Single-residue swaps in a minibinder against a bacterial PilZ domain-containing protein

The target was a bacterial PilZ domain-containing protein.

Target sequence: MKVQLQRQAVRLRVDEEELAQLLAGESVENLTRFGGDRGWGMVLSLHAGQQAVLLEGSEYCRLMLPREAVQSLALRLPCRDGLGFGIALDDDISLQLQFDVDVRDSLRQRGPHRRAPST

Starting binder sequence: NEANDELVSPEELERDFARLRRIARKIRAAAEAGDEKAARRYLREFEAAVRKMRHGRHKRILLQMLKKAQSPAEAVSLFEAYMRTPQ

Predicted complex (target, then binder):
Amino acid sequence: MKVQLQRQAVRLRVDEEELAQLLAGESVENLTRFGGDRGWGMVLSLHAGQQAVLLEGSEYCRLMLPREAVQSLALRLPCRDGLGFGIALDDDISLQLQFDVDVRDSLRQRGPHRRAPST
Amino acid sequence: NEANDELVSPEELERDFARLRRIARKIRAAAEAGDEKAARRYLREFEAAVRKMRHGRHKRILLQMLKKAQSPAEAVSLFEAYMRTPQ
Repeated sequence: MKVQLQRQAVRLRVDEEELAQLLAGESVENLTRFGGDRGWGMVLSLHAGQQAVLLEGSEYCRLMLPREAVQSLALRLPCRDGLGFGIALDDDISLQLQFDVDVRDSLRQRGPHRRAPST
Repeated sequence: NEANDELVSPEELERDFARLRRIARKIRAAAEAGDEKAARRYLREFEAAVRKMRHGRHKRILLQMLKKAQSPAEAVSLFEAYMRTPQ
């Protein structure tokens, strides 16, 4: 999973294999260690609720996305547009989350849209 | 305090999770029956069980989860997702 952080914005991008893991109820992650016990990372999983939720850990954050939203996105792949979520945090701050599936990997796995009908 | 988490045996931790799973099933059953009062009562029982946990990391994460859940049914959904995630 690729993670881009910029202030209060987080962009997550997964490939098709990682998307399949998420939809199967598994997690995907990006963890980076800086020596000793210090590290940073994000763990992504799906849940049956309707909101994106952030749970803070000591070394990494857990992000939980609505399964229905991710499943709906999967049905329309290949797609450049992903999912956007606002996550309310403590102290009246919010996090903007973007979740995408790698369009190059979707094209490689699924082929172009309407490939069979275009013949 | 998470400094003593290595002192919590796997057996104690599994007993705590088994208790939480039993309460989560009661929450789900009450929510599915439309019994919001019972669902919220079982959610308070779930929170009390979390607060009794000695494992500081799991306790802290589960308390955050309970604070952020917008309903008893959502709390159970988040808990089940958490339990499926490798620790």

Every structure and binding outcome here was predicted from a model of the interface, and none was measured.

Step 1. M65I, in the binder's third helix, had a large positive predicted effect. Both methionine and isoleucine rested against target Leu55, while binder Arg60 lost its hydrogen bond to the backbone of target Glu56. The contacts did not explain the gain, although a compact, less flexible hydrophobic side chain may have fitted the leucine better. This variant became the incumbent, the design on which further swaps were made.

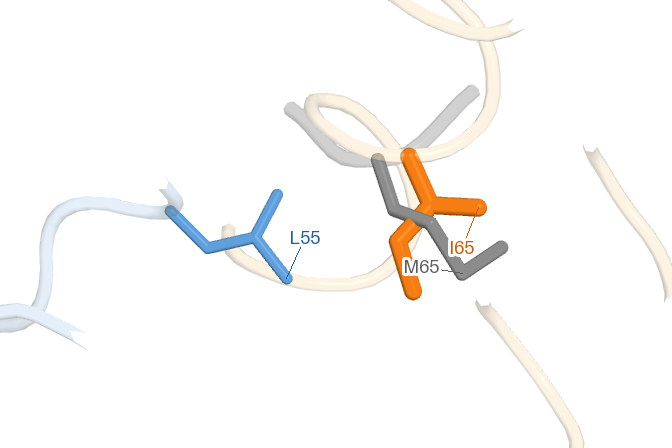
M65I beside target Leu55, with the old side chain in gray, the new one in orange and the target in blue. Here and below, any dashes link polar atoms that lie close in one sampled model; the discussion ignores those that don't recur across predictions.

Step 2. T85E, in the loop after the binder's fourth helix, was predicted to be neutral. Glutamate kept threonine's contact with target Arg62 and added a salt bridge to it. The attraction may only have repaid the cost of taking charged groups partly out of water. Thr85 stayed.

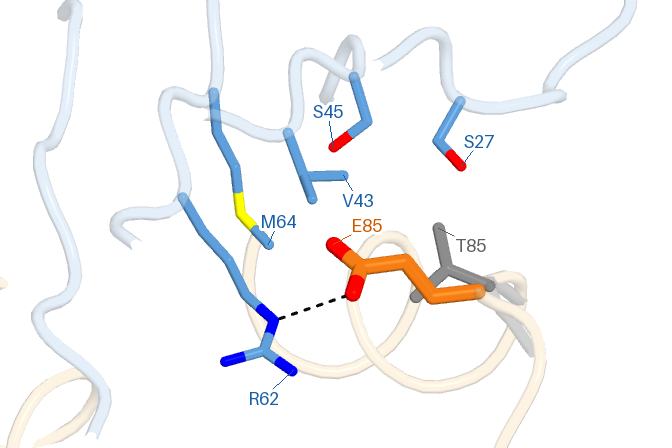
T85E with target Ser27, Val43, Ser45, Arg62 and Met64.

Step 3. A69M, in the loop between the binder's third and fourth helices, was expected to hurt severely. Alanine had only grazed target Gln51, and the methionine variant could not be placed reliably on the target. The turn may have lacked room for a long side chain, and Ala69 was retained.

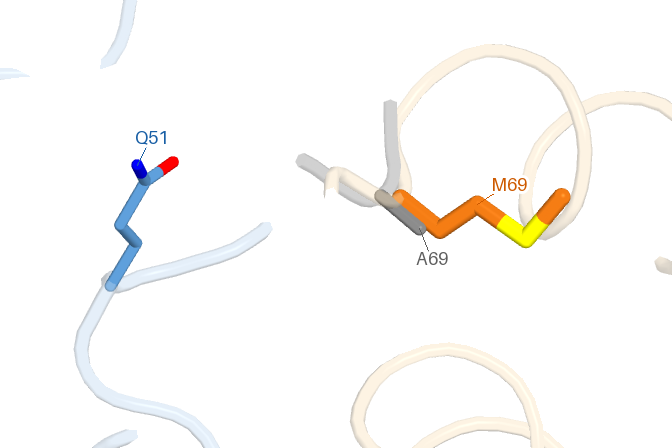
A69M beside target Gln51.

Step 4. A81V, in the binder's fourth helix, was expected to enhance affinity. Like alanine, valine lay against target His47 and Met64, and its extra methyl groups probably filled that space more fully. The gain came even though binder Ser77 lost hydrogen bonds to target His47 and the Gly49 backbone. The incumbent now carried M65I and A81V.

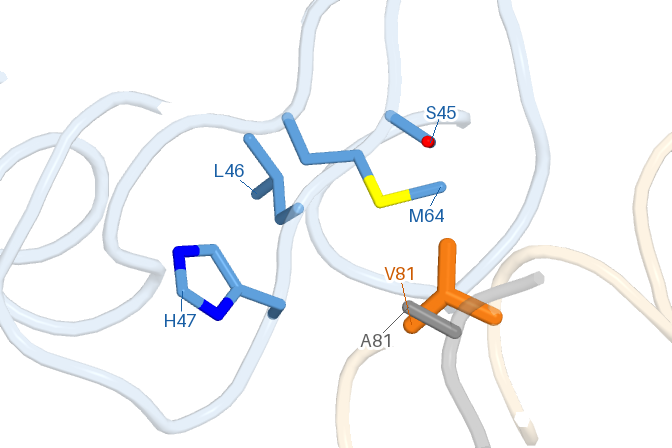
A81V with target Ser45, Leu46, His47 and Met64.

Step 5. For K68E, in the binder's third helix, the predicted effect was strongly negative. Lysine had leaned on target Val53 and hydrogen-bonded to the Leu54 backbone, while its own backbone bonded to target Gln51. The variant had no dependable binding arrangement. Glutamate both shortened the side chain and reversed its charge, and either could have mattered. The swap was dropped.

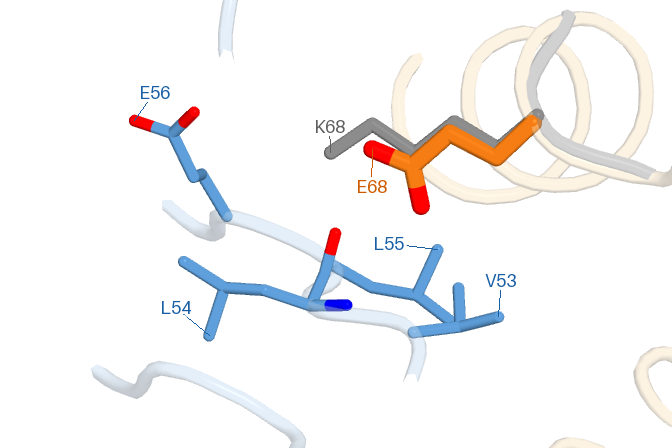
K68E overlaid on the earlier design's pose, with target Val53, Leu54, Leu55 and Glu56.

Step 6. P86Y, in the binder's tail, left predicted affinity about the same. Proline had brushed target Ser27 and Arg62, and tyrosine brushed only Arg62. Binder Arg84 gained a hydrogen bond to the target Gly25 backbone and binder Thr85 settled against target Ser27, with no net benefit. The incumbent kept Pro86.

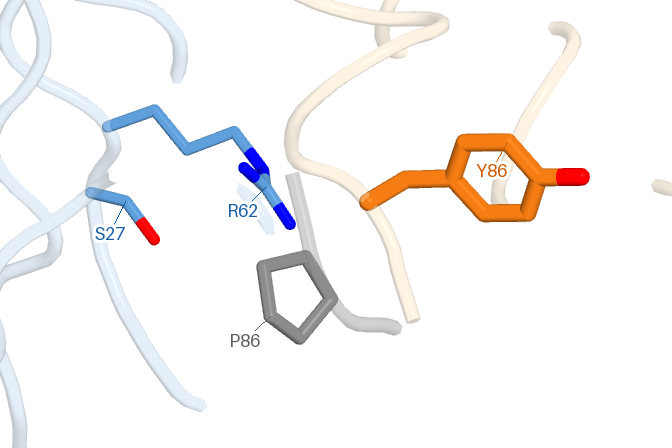
P86Y with target Ser27 and Arg62.

Step 7. I65Y was expected to reduce affinity sharply. Isoleucine had joined the binder's third helix to target Leu55, whereas tyrosine left the complex uncertain. With methionine also inferior to isoleucine, the site appeared to prefer a compact aliphatic group to a longer or bulkier one. Ile65 remained.

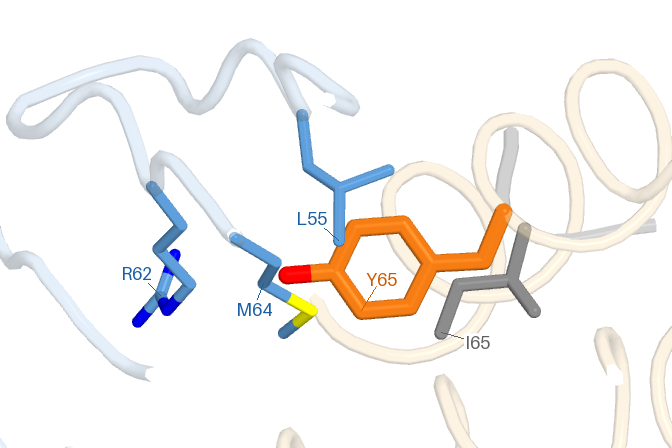
I65Y overlaid on the earlier design's pose, with target Leu55, Arg62 and Met64.

Step 8. L78Y, in the binder's fourth helix, had a large negative predicted effect. Tyrosine touched the same target residues as leucine: His47, Val53 and Met64. However, target Gln51 lost its hydrogen bonds with binder Lys68 and Glu74 and its contact with binder Gln70. The larger ring probably displaced the neighboring part of the interface, and Leu78 was kept.

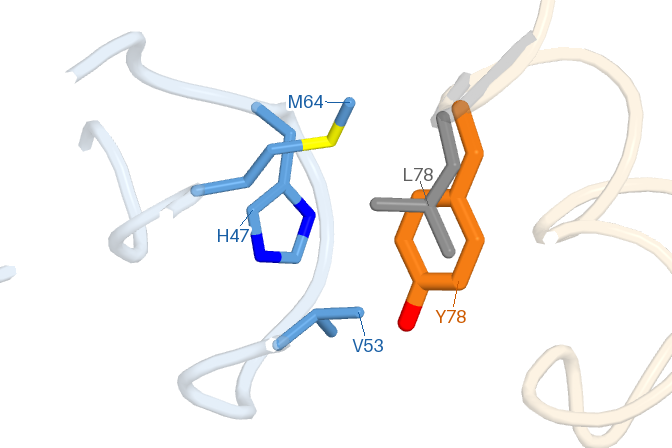
L78Y with target His47, Val53 and Met64.

Step 9. T85Y, in the binder's tail, was expected to hurt. Threonine had skimmed target Ser27, Val43 and Ser45. Tyrosine lay instead on target Glu26 and Ser27, with its backbone hydrogen-bonded to Arg62. Binder Arg84 also gained a bond to the target Gly25 backbone, and binder Gln87 met target Tyr60. These added contacts did not account for the decline, and the swap was rejected.

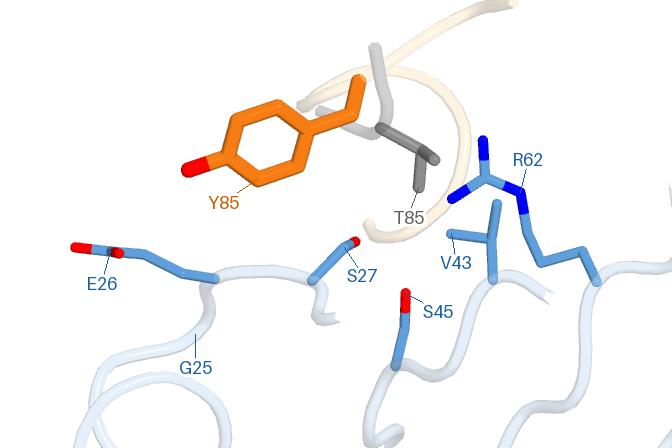
T85Y with target Gly25, Glu26, Ser27, Val43, Ser45 and Arg62.

Step 10. With K68Y, the predicted effect was heavily negative. No trustworthy placement emerged to show what became of lysine's contacts with target Gln51, Val53 and Leu54. Since glutamate had also fared badly, this binder position seemed to need lysine's flexible reach, its positive charge, or both. Lys68 stayed.

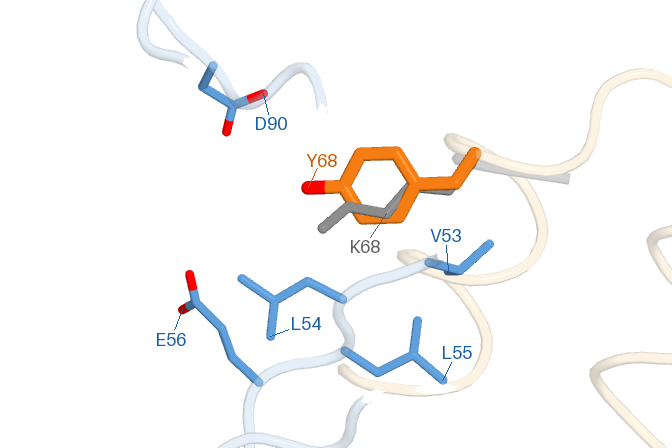
K68Y with target Val53, Leu54, Leu55, Glu56 and Asp90.

Step 11. T85E, now made in a binder carrying Val81, was expected to help. Where threonine had made only glancing contacts, glutamate packed against target Val43 and Ser45, hydrogen-bonded to Ser45 and formed a salt bridge with Arg62. The backbone of binder Pro86 also gained a hydrogen bond to that arginine. Only A81V distinguished this variant from the neutral one in step 2, so valine may have helped position the tail. T85E joined the incumbent.

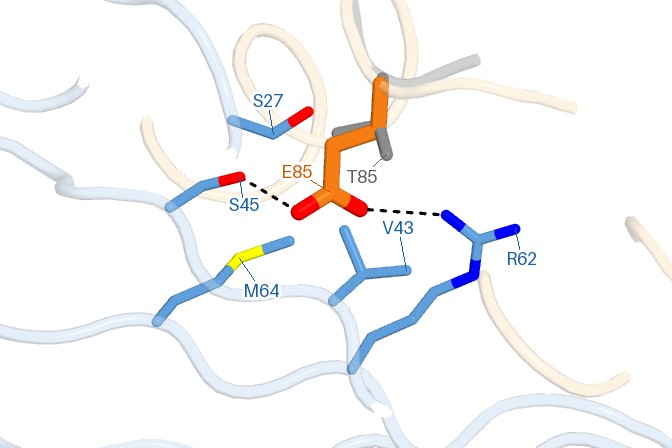
T85E with target Ser27, Val43, Ser45, Arg62 and Met64.

Step 12. S77Y, in the binder's fourth helix, was expected to reduce affinity greatly. Serine had hydrogen-bonded to the backbone of Ala48 in a target loop, and the variant could not be positioned with confidence. Such a close approach to the backbone probably left no space for a ring. Ser77 was retained.

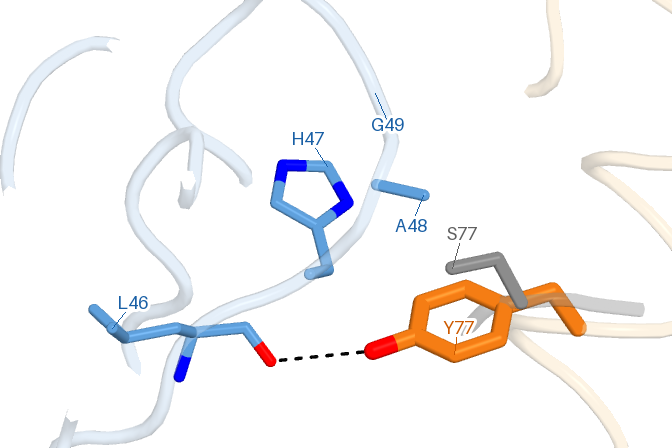
S77Y with target Leu46, His47, Ala48 and Gly49.

Step 13. The charge reversal E74K, also in the binder's fourth helix, had a strongly negative predicted effect. Glutamate had nestled against target His47, Gly49 and Gln51 and hydrogen-bonded to Gln51. Lysine's side chain cannot accept a hydrogen bond, a plausible cause, though the variant's geometry was too uncertain to confirm it. Glu74 remained.

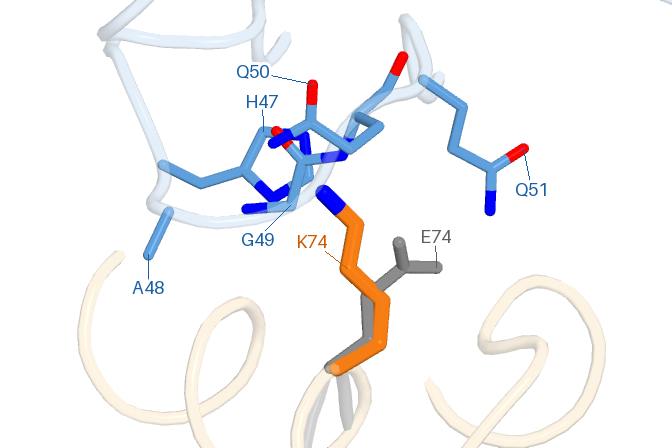
E74K overlaid on the earlier design's pose, with target His47, Ala48, Gly49, Gln50 and Gln51.

Step 14. K26R, in the binder's first helix, made no appreciable predicted difference. Neither residue held a steady contact with the target, and the positive charge was conserved. The incumbent was unchanged.

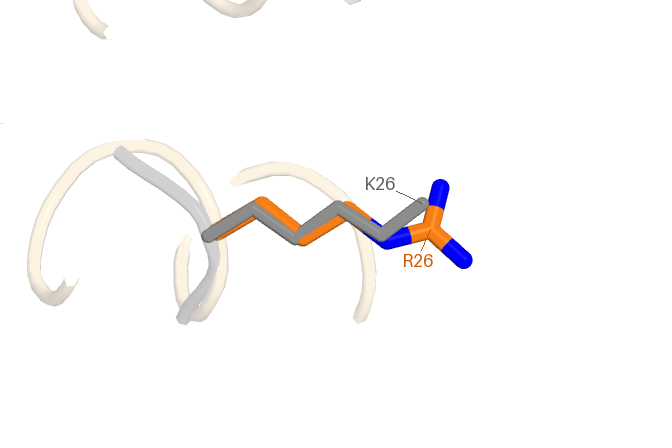
K26R, with no target residue near enough to draw.

Step 15. For K37A, in the binder's second helix, the predicted effect was neutral. The swap removed a charge and most of a side chain, but neither lysine nor alanine engaged the target consistently, which probably explained the tolerance. It was not carried forward.

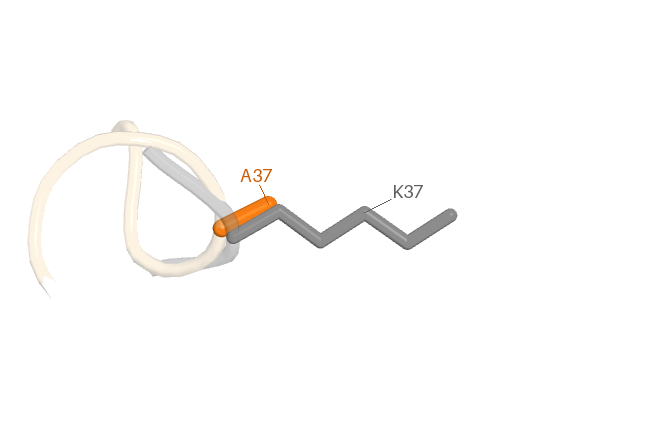
K37A, with no target residue within drawing range.

Step 16. Q70R, in the loop before the binder's fourth helix, was expected neither to help nor to hurt. Arginine preserved the packing against target Gln51 and added a hydrogen bond to it, perhaps merely replacing one with water. Gln70 stayed.

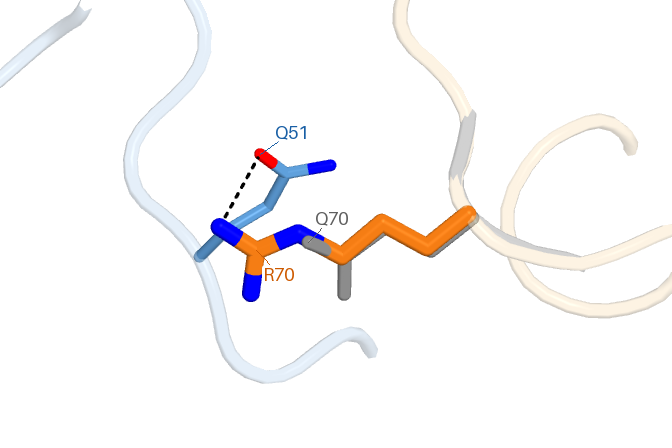
Q70R beside target Gln51.

Step 17. P86Y, now made next to binder Glu85, was expected to hurt badly. The proline backbone had hydrogen-bonded to target Arg62, but tyrosine made no lasting contact, and binder Glu2 lost its hydrogen bond to target Ser58. The swap had been neutral in step 6, which suggested that proline mattered once the tail was anchored. Pro86 was kept.

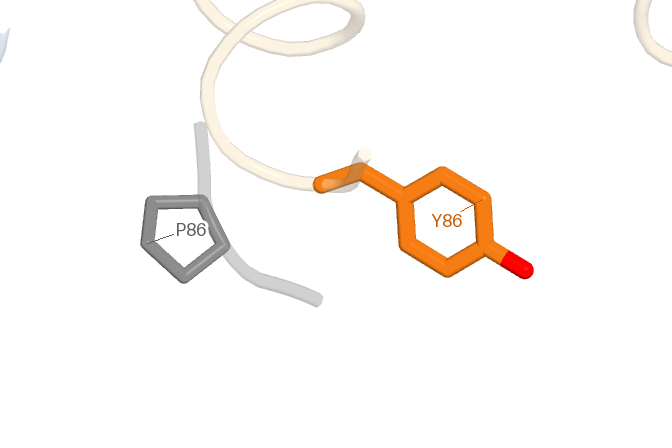
P86Y with the old binder overlaid on the new pose and no target residue near enough to draw.

Step 18. V81Q, in the binder's fourth helix, had a large negative predicted effect. Valine had contacted target His47 and Met64. Glutamine kept Met64 but traded His47 for Ser45 and Leu46. Binder Glu85 stopped packing against target Ser45, and a new hydrogen bond from binder Gln70 to target Gln51 did not compensate. The longer, polar side chain may have suited the site poorly and crowded Glu85, and the swap was discarded.

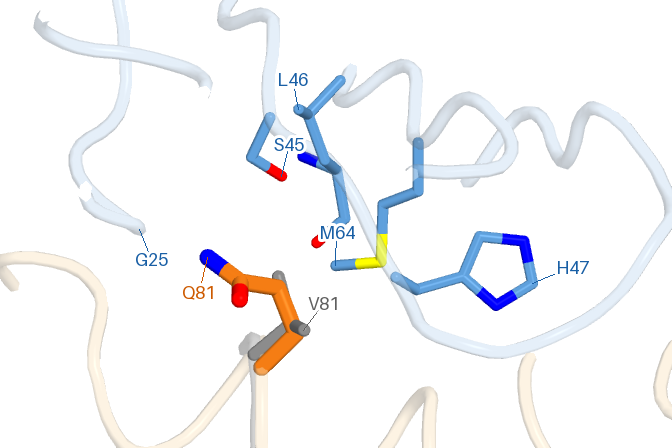
V81Q with target Gly25, Ser45, Leu46, His47 and Met64.

The best design overall was the incumbent from step 11, carrying M65I, A81V and T85E. Its interface was modeled with confidence, and it was predicted to bind far better than the start.

Final sequence: NEANDELVSPEELERDFARLRRIARKIRAAAEAGDEKAARRYLREFEAAVRKMRHGRHKRILLQILKKAQSPAEAVSLFEVYMREPQ

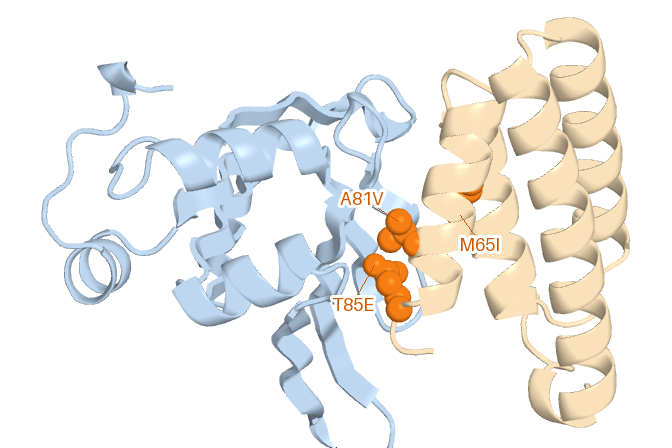
The final complex, with the target in pale blue, the binder in pale orange and the side chains changed by M65I, A81V and T85E as orange spheres.

The predictions favored a binder whose third and fourth helices laid aliphatic side chains on the target's strands: Ile61 and Ile65 on target Leu55, Leu78 on target His47, Val53 and Met64, and Val81 on target His47 and Met64. Around this core they favored a long, positive Lys68 along target Val53 and Leu54, an acidic Glu74 at target Gln51, and a small Ser77 by the target Ala48 backbone. With Val81 present, they also favored binder Glu85 reaching target Ser45 and Arg62, followed by Pro86.

The swaps to avoid in the binder were tyrosine at 65, 68, 77, 78 or 85, or at 86 beside Glu85, along with methionine at 69, glutamine at 81 and charge reversal at 68 or 74. An extra contact alone did not ensure a predicted gain, and the value of a swap in the tail depended on its neighbors.